# Substitutions in an antibody Fv modelled against a Megasphaera MerR family regulator

## Starting design

The starting design was an antibody Fv directed at a MerR family transcriptional regulator from Megasphaera, possibly a single domain of it.

Target sequence: MMEGKVWQNLIDAGCSAAFIEQYEALPEEEQLSCLQRHRRYLLDAIHDKQLQLDRLDYFLYVLRKRGDERK

Starting Fv: VH: QVQLVQSGAEVKKPGASVKVSCKASGYTKGGGFIHWVRQAPGQRPEWMGWIILKSDIAKYSQKFQDRVNLTRDTSASTVFMELINLRFEDTAIYYCIRLFKESPWGQGTLVTVSS VL: EIVLTQSPLSLPVTLGQPASISCRSSQDLSLDDEDTYLNWFQQRPGQSPRRLIYKASNRDSGVPDRFSGSGSGTDFTLRISRVEAEDIGVYYCMQSYTNENTFGQGTRLEIK

Backbone model:
């Protein structure tokens, strides 16, 4: 794998310059867990967005039901 | 230890361009993110972008993306910041920086834009 | 864009006394429990900025112990336990959480 592809992949995954430099400075045996921390961060962000969507869906259901009752 | 040495001061007219060099020595492991920051008199520093010393990958501030270009020498020890279409408000000290570990700053390059 | 708001903007202090500077971020700067990408810089008169603190609370090499950083999330503090004459200057917080780094307005530390 060319080095440029590694950096571009990390940037595309949402890693900042600060994160990437920290990752690069770690011993090889610790680098996997560093990336797993970022993976956890991404999963948490996905979960937060799912919760937001669930709350919006409930409100949309309430509005649709309210509209139907007025008919 | 990483040391960053910049090219000398420049005086430019509005509409011109400037290209500032930054030579890194004391090479470290990793890609070597070199950031560019400017500071106008009495103002806070403004981040302009970064380039990876060992690669052509760069990111730019939204404010500067249309006027700044970051490049590197094939030797991978020198990066360049070019700012085009200079205005009076571009008068500032321009710094190259590593923002990791001891966070060395270049000595700064004064760019003066005057008619 | 992440906005950093410092207070106070001007801080007169007496030598030997403590000083505290606040920085508030428009969004959470934490990546995980320990990685918070907030930095503090010191700029002495006529000099380039020097980093004091990285990741909210870690002192850079050669920075005196009288400087300490604290805070998490969106609220951060730089504390000087006992101000010395060499501490005069402007202090900036800076976030490196995103690739669009931003600085606070600065806090000018002056001796009364």
């Amino acid at each position: 794998m060319m080095e440029g592809k590694v950096w571009q992949n990390l940037i595309d995954a949402g890693c900042s310059a600060a994160f990437i430099e920290q990752y690069e400075a770690l011993p090889e045996e610790e680098q996997l867990s560093c990336l797993q921390r970022h993976r956890r961060y991404l999963l948490d962000a996905i979960h937060d967005k799912q919760l937001q969507l669930d709350r919006l869906d409930y409100f949309l259901y309430v509005l649709r039901k309210r509209g139907d009752e007025r008919k | 230890q990483v040391q960053l040495v910049q090219s000398g001061a420049e005086v430019k007219k509005p509409g011109a361009s400037v290209k500032v060099s930054c030579k890194a020595s004391g090479y470290t492991k990793g890609g070597g993110f070199i950031h560019w920051v400017r500071q106008a008199p009495g103002q806070r520093p403004e981040w302009m972008g970064w380039i990876i010393l060992k690669s052509d990958i760069a990111k730019y501030s939204q404010k500067f993306q249309d006027r700044v270009n970051l490049t590197r020498d094939t030797s991978a020890s020198t990066v360049f910041m070019e700012l085009i279409n200079l205005r009076f408000e571009d008068t500032a000290i321009y710094y190259c920086i590593r923002l990791f570990k001891e966070s060395p700053w270049g000595q700064g390059t004064l760019v003066t834009v005057s008619s | 864009e992440i906005v950093l708001t410092q207070s106070p903007l001007s801080l007169p202090v007496t030598l030997g006394q403590p000083a505290s500077i606040s920085c508030r971020s428009s969004q959470d700067l934490s990546l995980d429990d320990e990685d918070t990408y907030l930095n503090w810089f010191q700029q002495r008169p006529g000099q380039s900025p020097r980093r004091l603190i990285y990741k909210a609370s870690n002192r850079d090499s050669g920075v005196p112990d009288r400087f300490s950083g604290s805070g998490s999330g969106t609220d951060f503090t730089l504390r000087i336990s006992r101000v010395e004459a060499e501490d005069i200057g402007v202090y900036y917080c800076m976030q490196s959480y995103t690739n669009e780094n931003t600085f606070g307005q600065g806090t000018r530390l002056e001796i009364k």

All structures and effects were computed, not measured, by comparing predicted interfaces. Numbering is sequential along each chain. H: and L: mark the binder's heavy and light chains, and unprefixed residues belong to the target.

The Fv sat across several helices and the G14–S16 loop. In CDR-H2, H:I52, H:K54, H:S55 and H:I57 gathered around W7, while H:W50 lay against I11 and A17. H:F33 covered A17, I20 and E21, H:F100 met E21 and A25, and H:R98 formed a salt bridge with E21. The light chain covered A18, F19 and Y41, hydrogen-bonded to Q22, and reached S16 and A17 through L:N99.

Each step was made on, and compared with, the best design so far, termed the baseline.

## Step 1: H:G30Y/H:I52S/L:T98S

When introduced into this binder, H:G30Y/H:I52S/L:T98S was predicted to impair binding. H:G30 had only grazed W7 and E24, and L:T98 had grazed S16, but H:I52 had rested on W7. Serine offers an indole ring little hydrophobic surface, which may have mattered. However, the variant could not be placed reliably, and no single substitution could be blamed.

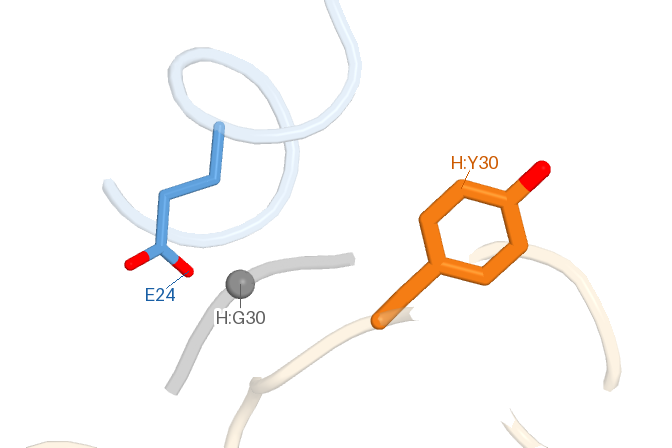
H:G30Y near E24, overlaid on the baseline pose; in all close-ups the old side chain is gray, the new one orange and target residues blue. Dashes in these pictures mark polar contacts in a single prediction; the discussion ignores those that don't recur across predictions.

## Step 2: H:W50F/H:S55Y/L:N99Y

The predicted effect of H:W50F/H:S55Y/L:N99Y on binding was unfavorable. The substitutions shrank the ring against I11 and A17, added bulk beside W7, and replaced the amide that bonded to the A17 backbone. Any of these could have disturbed the fit, but no dependable pose emerged to distinguish them.

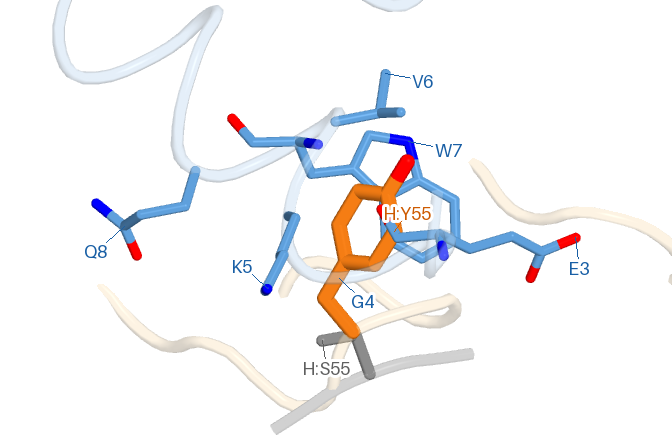
H:S55Y overlaid on the baseline pose, with target residues E3 to Q8.

## Step 3: L:E34V/L:Y97F

The L:E34V/L:Y97F variant's predicted affinity was higher than that of the baseline. In CDR-L1, L:E34 had made no lasting contact, whereas valine settled against R37. In CDR-L3, phenylalanine exchanged the hydrogen bond from L:Y97 to Y41 for packing against that residue. This edge of the site appeared to welcome nonpolar contact, although the two contributions were not separated. Both substitutions were carried forward.

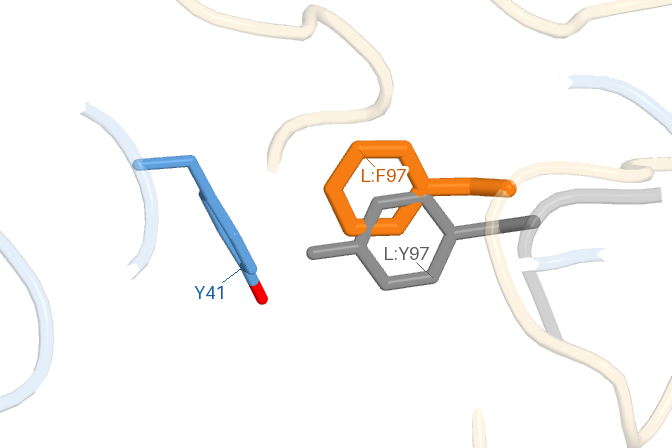
L:Y97F beside Y41.

## Step 4: H:G30P/H:I57V/L:D35L

Variant H:G30P/H:I57V/L:D35L showed a predicted loss in affinity. H:P30 merely brushed E21, and H:V57 kept I11 but no longer reached W7 or Q8. L:L35 lay against Q22, unable to make aspartate's hydrogen bond to it or the salt bridge with R37. Hydrogen bonds from the H:G31 backbone to E24 and from L:N99 to the C15 backbone also disappeared, so the cost may have been spread across both chains.

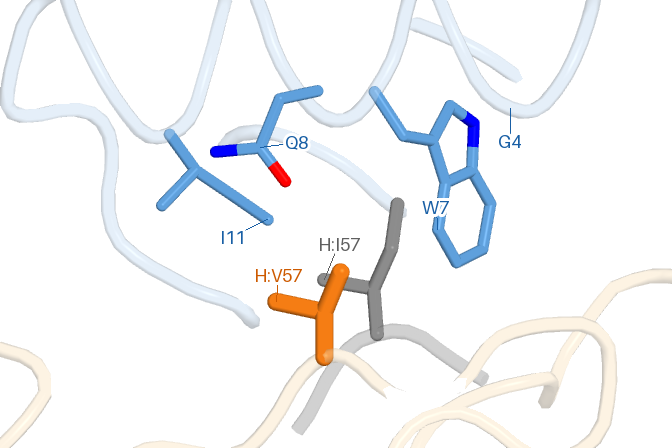
H:I57V with G4, W7, Q8 and I11.

## Step 5: H:F33R/H:F100H

Introducing H:F33R/H:F100H was predicted to impair binding severely. The phenylalanines, in CDR-H1 and CDR-H3, had flanked E21 and covered A17, I20 and A25. Arginine and histidine might seem suitable partners for a glutamate, but the variant had no credible pose. The largely nonpolar surface around E21 probably needed at least one of the original rings.

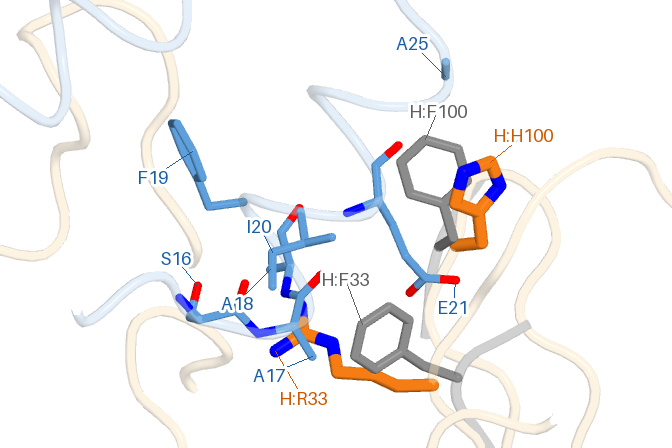
H:F33R and H:F100H overlaid on the baseline pose, with S16 to E21 and A25.

## Step 6: L:N99G

The computed effect of L:N99G on binding was unfavorable. Asparagine had rested on S16 and hydrogen-bonded to the backbone of C15 and A17, whereas glycine kept no stable contact. This lone substitution suggested that the target's loop rewarded a side chain able to pair with its exposed main chain.

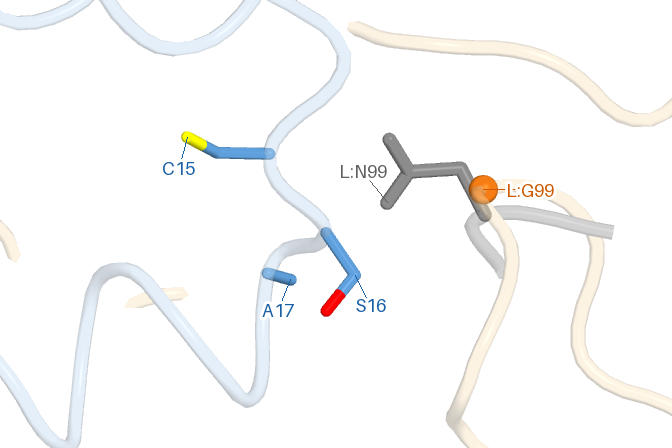
L:N99G with C15, S16 and A17.

## Step 7: L:Y37I

Compared with the baseline, the L:Y37I variant had a much lower predicted affinity. This CDR-L1 tyrosine had lain over A18 and hydrogen-bonded to Q22, and with isoleucine the complex could not be modelled with confidence. A short, branched side chain presumably could not replace the flat ring and its reach.

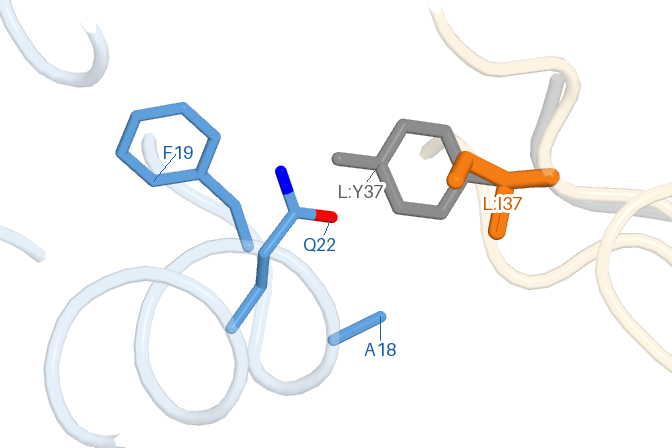
L:Y37I with A18, F19 and Q22.

## Step 8: H:K54F/H:I57S/L:D35Q

Assessed against the target, H:K54F/H:I57S/L:D35Q gave a predicted loss in affinity. H:F54 did not keep lysine's contact with W7, despite being aromatic. H:S57 traded packing on W7, Q8 and I11 for a hydrogen bond to Q8, and L:Q35 touched Q22 without aspartate's polar bonds to Q22 and R37. The H:G31–E24, L:D32–R40 and L:N99–C15 contacts also lapsed. The new hydrogen bond apparently could not offset these losses.

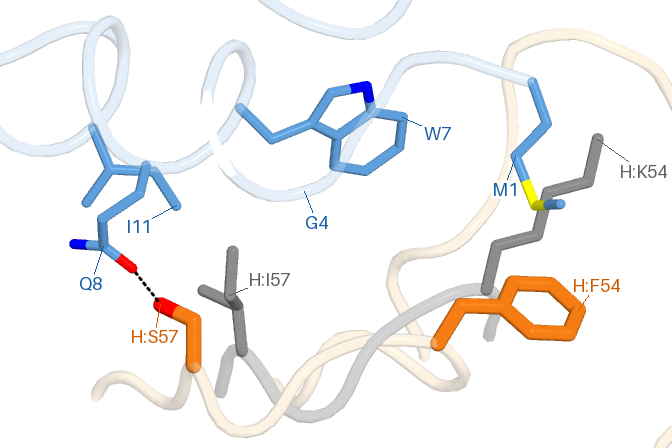
H:I57S and H:K54F with M1, G4, W7, Q8 and I11.

## Step 9: H:I57V

On its own, H:I57V was predicted to impair binding. As in step 4, valine retained I11 but fell short of W7 and Q8. It is just one methylene smaller than isoleucine, so reach toward this helix seemed to matter in addition to hydrophobicity.

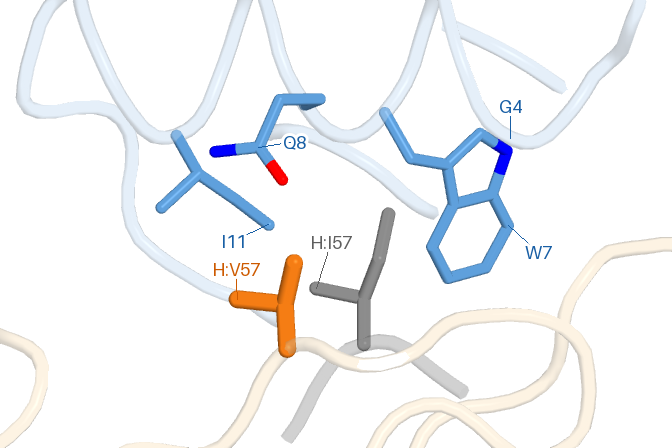
H:I57V with G4, W7, Q8 and I11.

## Step 10: H:G31P

The modelled effect of H:G31P on binding was favorable. Glycine's backbone hydrogen bond to E24 gave way to a proline ring packed against W7 and E24. The added surface, perhaps helped by a stiffer CDR-H1, seemingly outweighed the lost bond. H:P31 joined the baseline.

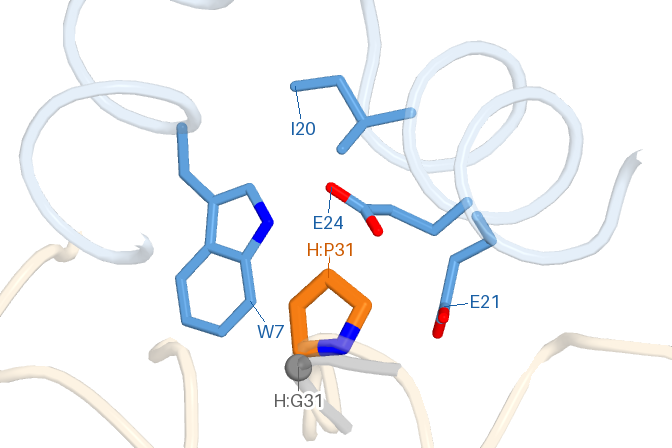
H:G31P with W7, I20, E21 and E24.

## Step 11: H:K101L/L:L31I/L:Y37F

The H:K101L/L:L31I/L:Y37F variant's predicted affinity was about the same as the baseline's. H:101 made no steady contact with either side chain. L:I31 kept F19 and R37 but lost H38 and Y41, while L:F37 gave up the Q22 hydrogen bond and lay against both A18 and F19. Set beside step 7, this suggested that the ring mattered more than the hydroxyl, although opposing effects could have cancelled. The baseline was retained.

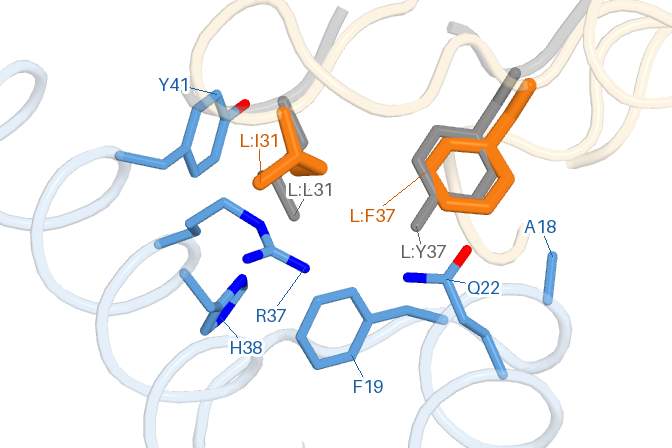
L:L31I and L:Y37F with A18, F19, Q22, R37, H38 and Y41.

## Step 12: H:F33W

Variant H:F33W showed a large predicted loss in affinity. No trustworthy pose was obtained, even though the side chain remained aromatic. The space bounded by A17, I20 and E21 probably fitted a phenyl ring too closely to admit an indole.

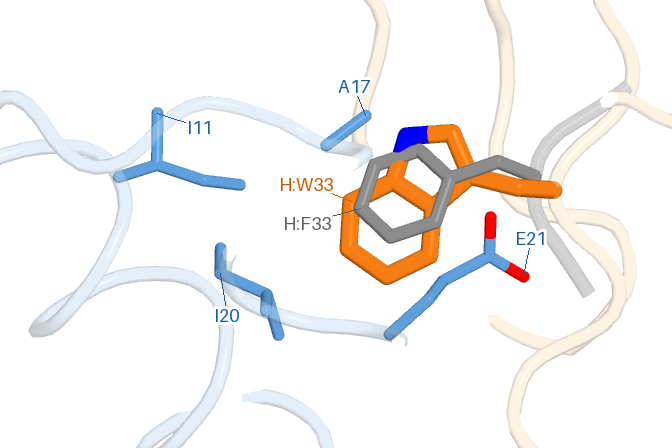
H:F33W with I11, A17, I20 and E21.

## Step 13: H:S55A/L:N99Q/L:N101Y

When introduced together, H:S55A/L:N99Q/L:N101Y were predicted to improve binding. H:A55 stayed against W7. The longer amide of L:Q99 bonded to the backbone of I11 and C15, rather than C15 and A17, and packed on G14 and C15. L:Y101 reached the A18 backbone with a hydrogen bond, where asparagine had made no steady contact.

Wider engagement of the main chain by CDR-L3 plausibly explained the gain, which came despite H:I57 losing W7 and I11. No substitution was isolated, and all three were carried forward.

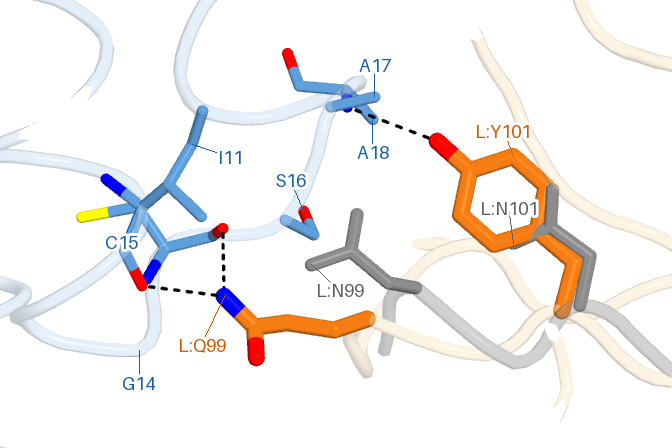
L:N99Q and L:N101Y with I11 and G14 to A18.

## Step 14: L:D35M/L:T98R

The predicted effect of L:D35M/L:T98R was unfavorable. Methionine lay against Q22 and R37 but lacked aspartate's hydrogen bond to Q22, while L:R98 gained a bond to Y41 in place of threonine's slight contact with S16. The L:D32–R40 salt bridge and L:V34–R37 packing were lost. Removing an acid and adding a base may have suited this arginine-bearing surface poorly.

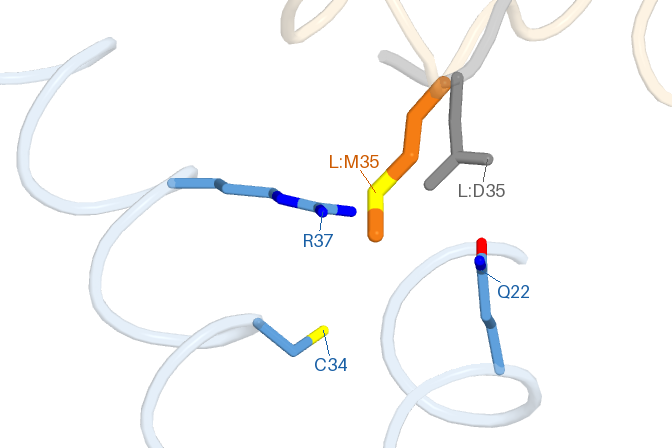
L:D35M with Q22, C34 and R37.

## Step 15: L:Y37N/L:Y101W

Relative to the baseline, the L:Y37N/L:Y101W variant had a lower predicted affinity. L:N37 only skimmed A18, giving up F19 and Q22, and L:W101 lost the bond to the A18 backbone without a lasting replacement. The H:W50–A17, L:V34–R37 and L:S96–S16 contacts also went. A new H:F33 backbone bond to E21 and an L:D32–R37 salt bridge apparently did not compensate for the loosened grip around A18.

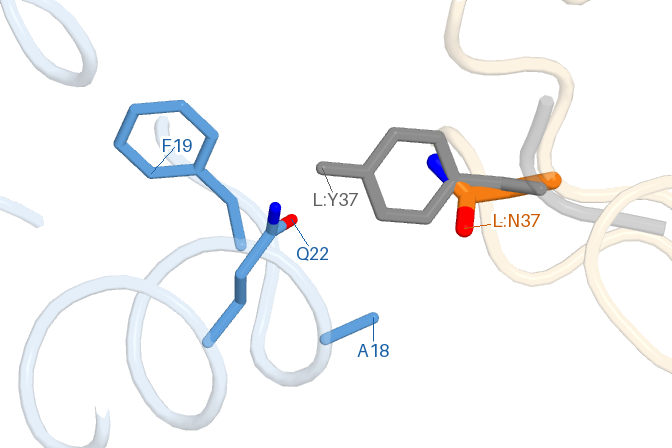
L:Y37N with A18, F19 and Q22.

## Step 16: L:V34L/L:Y37K

Modelled against the target, L:V34L/L:Y37K showed a loss in affinity. The larger L:L34 did not keep valine's contact with R37, and the L:D32 salt bridge moved from R40 to R37. L:K37 preserved the A18 contact and the Q22 hydrogen bond but lost F19. This was again consistent with a preference for a ring at L:37, though L:V34L may have shared the cost.

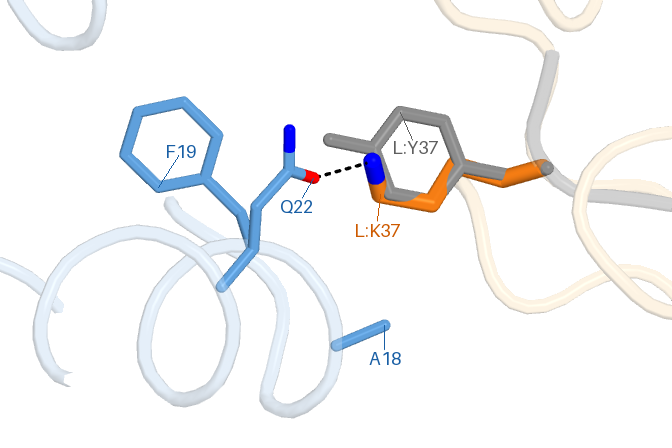
L:Y37K with A18, F19 and Q22.

## Step 17: H:F33Y/L:Y37W/L:Y101W

Introducing H:F33Y/L:Y37W/L:Y101W was predicted to impair binding greatly. Each substitution enlarged an aromatic residue: H:F33 against A17, I20 and E21, L:Y37 against A18, F19 and Q22, and L:Y101 at the A18 backbone. Crowding around this helix was a plausible cause, but without a reliable pose it could not be located.

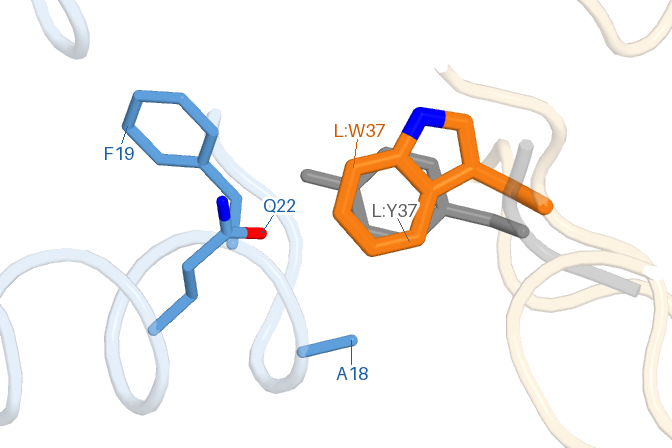
L:Y37W overlaid on the baseline pose, with A18, F19 and Q22.

## Step 18: H:W50Y/L:Y101R

The computed effect of H:W50Y/L:Y101R on binding was strongly unfavorable. A smaller, more polar ring replaced the indole against I11 and A17, and a flexible cation replaced the tyrosine bonded to A18. The variant's placement was too uncertain to show which mattered more.

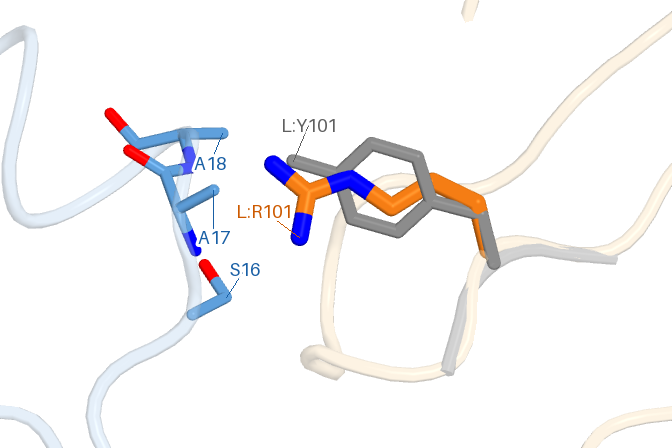
L:Y101R overlaid on the baseline pose, with S16, A17 and A18.

## Final design

The best design was that of step 13, carrying H:G31P/H:S55A/L:E34V/L:Y97F/L:N99Q/L:N101Y. Its predicted binding was far better than that of the starting Fv, although its interface was modelled with only moderate confidence.

Final Fv: VH: QVQLVQSGAEVKKPGASVKVSCKASGYTKGPGFIHWVRQAPGQRPEWMGWIILKADIAKYSQKFQDRVNLTRDTSASTVFMELINLRFEDTAIYYCIRLFKESPWGQGTLVTVSS VL: EIVLTQSPLSLPVTLGQPASISCRSSQDLSLDDVDTYLNWFQQRPGQSPRRLIYKASNRDSGVPDRFSGSGSGTDFTLRISRVEAEDIGVYYCMQSFTQEYTFGQGTRLEIK

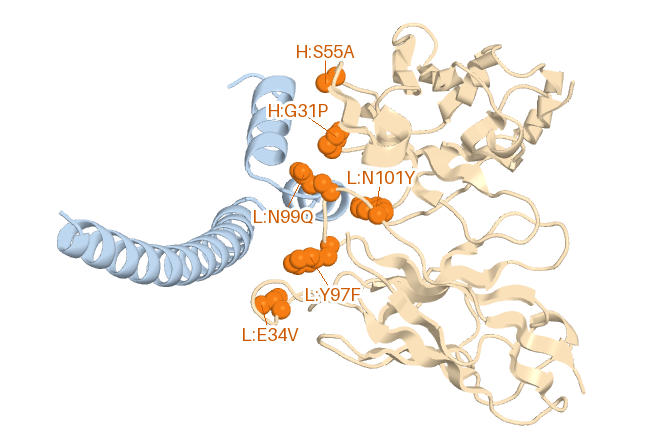
The final complex, with the target in pale blue, the binder in pale orange and side chains that differ from the start as orange spheres.

## What the target wants from a binder

The predictions favored closely fitted aromatic residues around A17–E21: phenylalanine at H:33 and tyrosine, or possibly phenylalanine, at L:37. Single substitutions at these positions caused large predicted losses. H:W50 and H:F100 also appeared worth keeping, though they were changed only in combinations. The H:R98–E21 salt bridge and L:K55–Q22 hydrogen bond were present in the final design but were never tested.

Along the helix bearing W7, the models favored nonpolar packing, with proline at H:31 and the full length of isoleucine at H:57. Near the G14–S16 loop, they favored side chains that hydrogen-bond to the target's main chain, namely an amide at L:99 and tyrosine at L:101. Toward Q22, R37, R40 and Y41, the preferred design combined the acids L:D32 and L:D35 with nonpolar L:L31, L:V34 and L:F97.

The predictions argued against enlarging H:F33, removing the ring at L:37, or shortening H:I57 or L:99. More tentatively, they disfavored replacing L:D35 or L:Y101 and exchanging hydrophobic packing for polar or charged side chains around E21.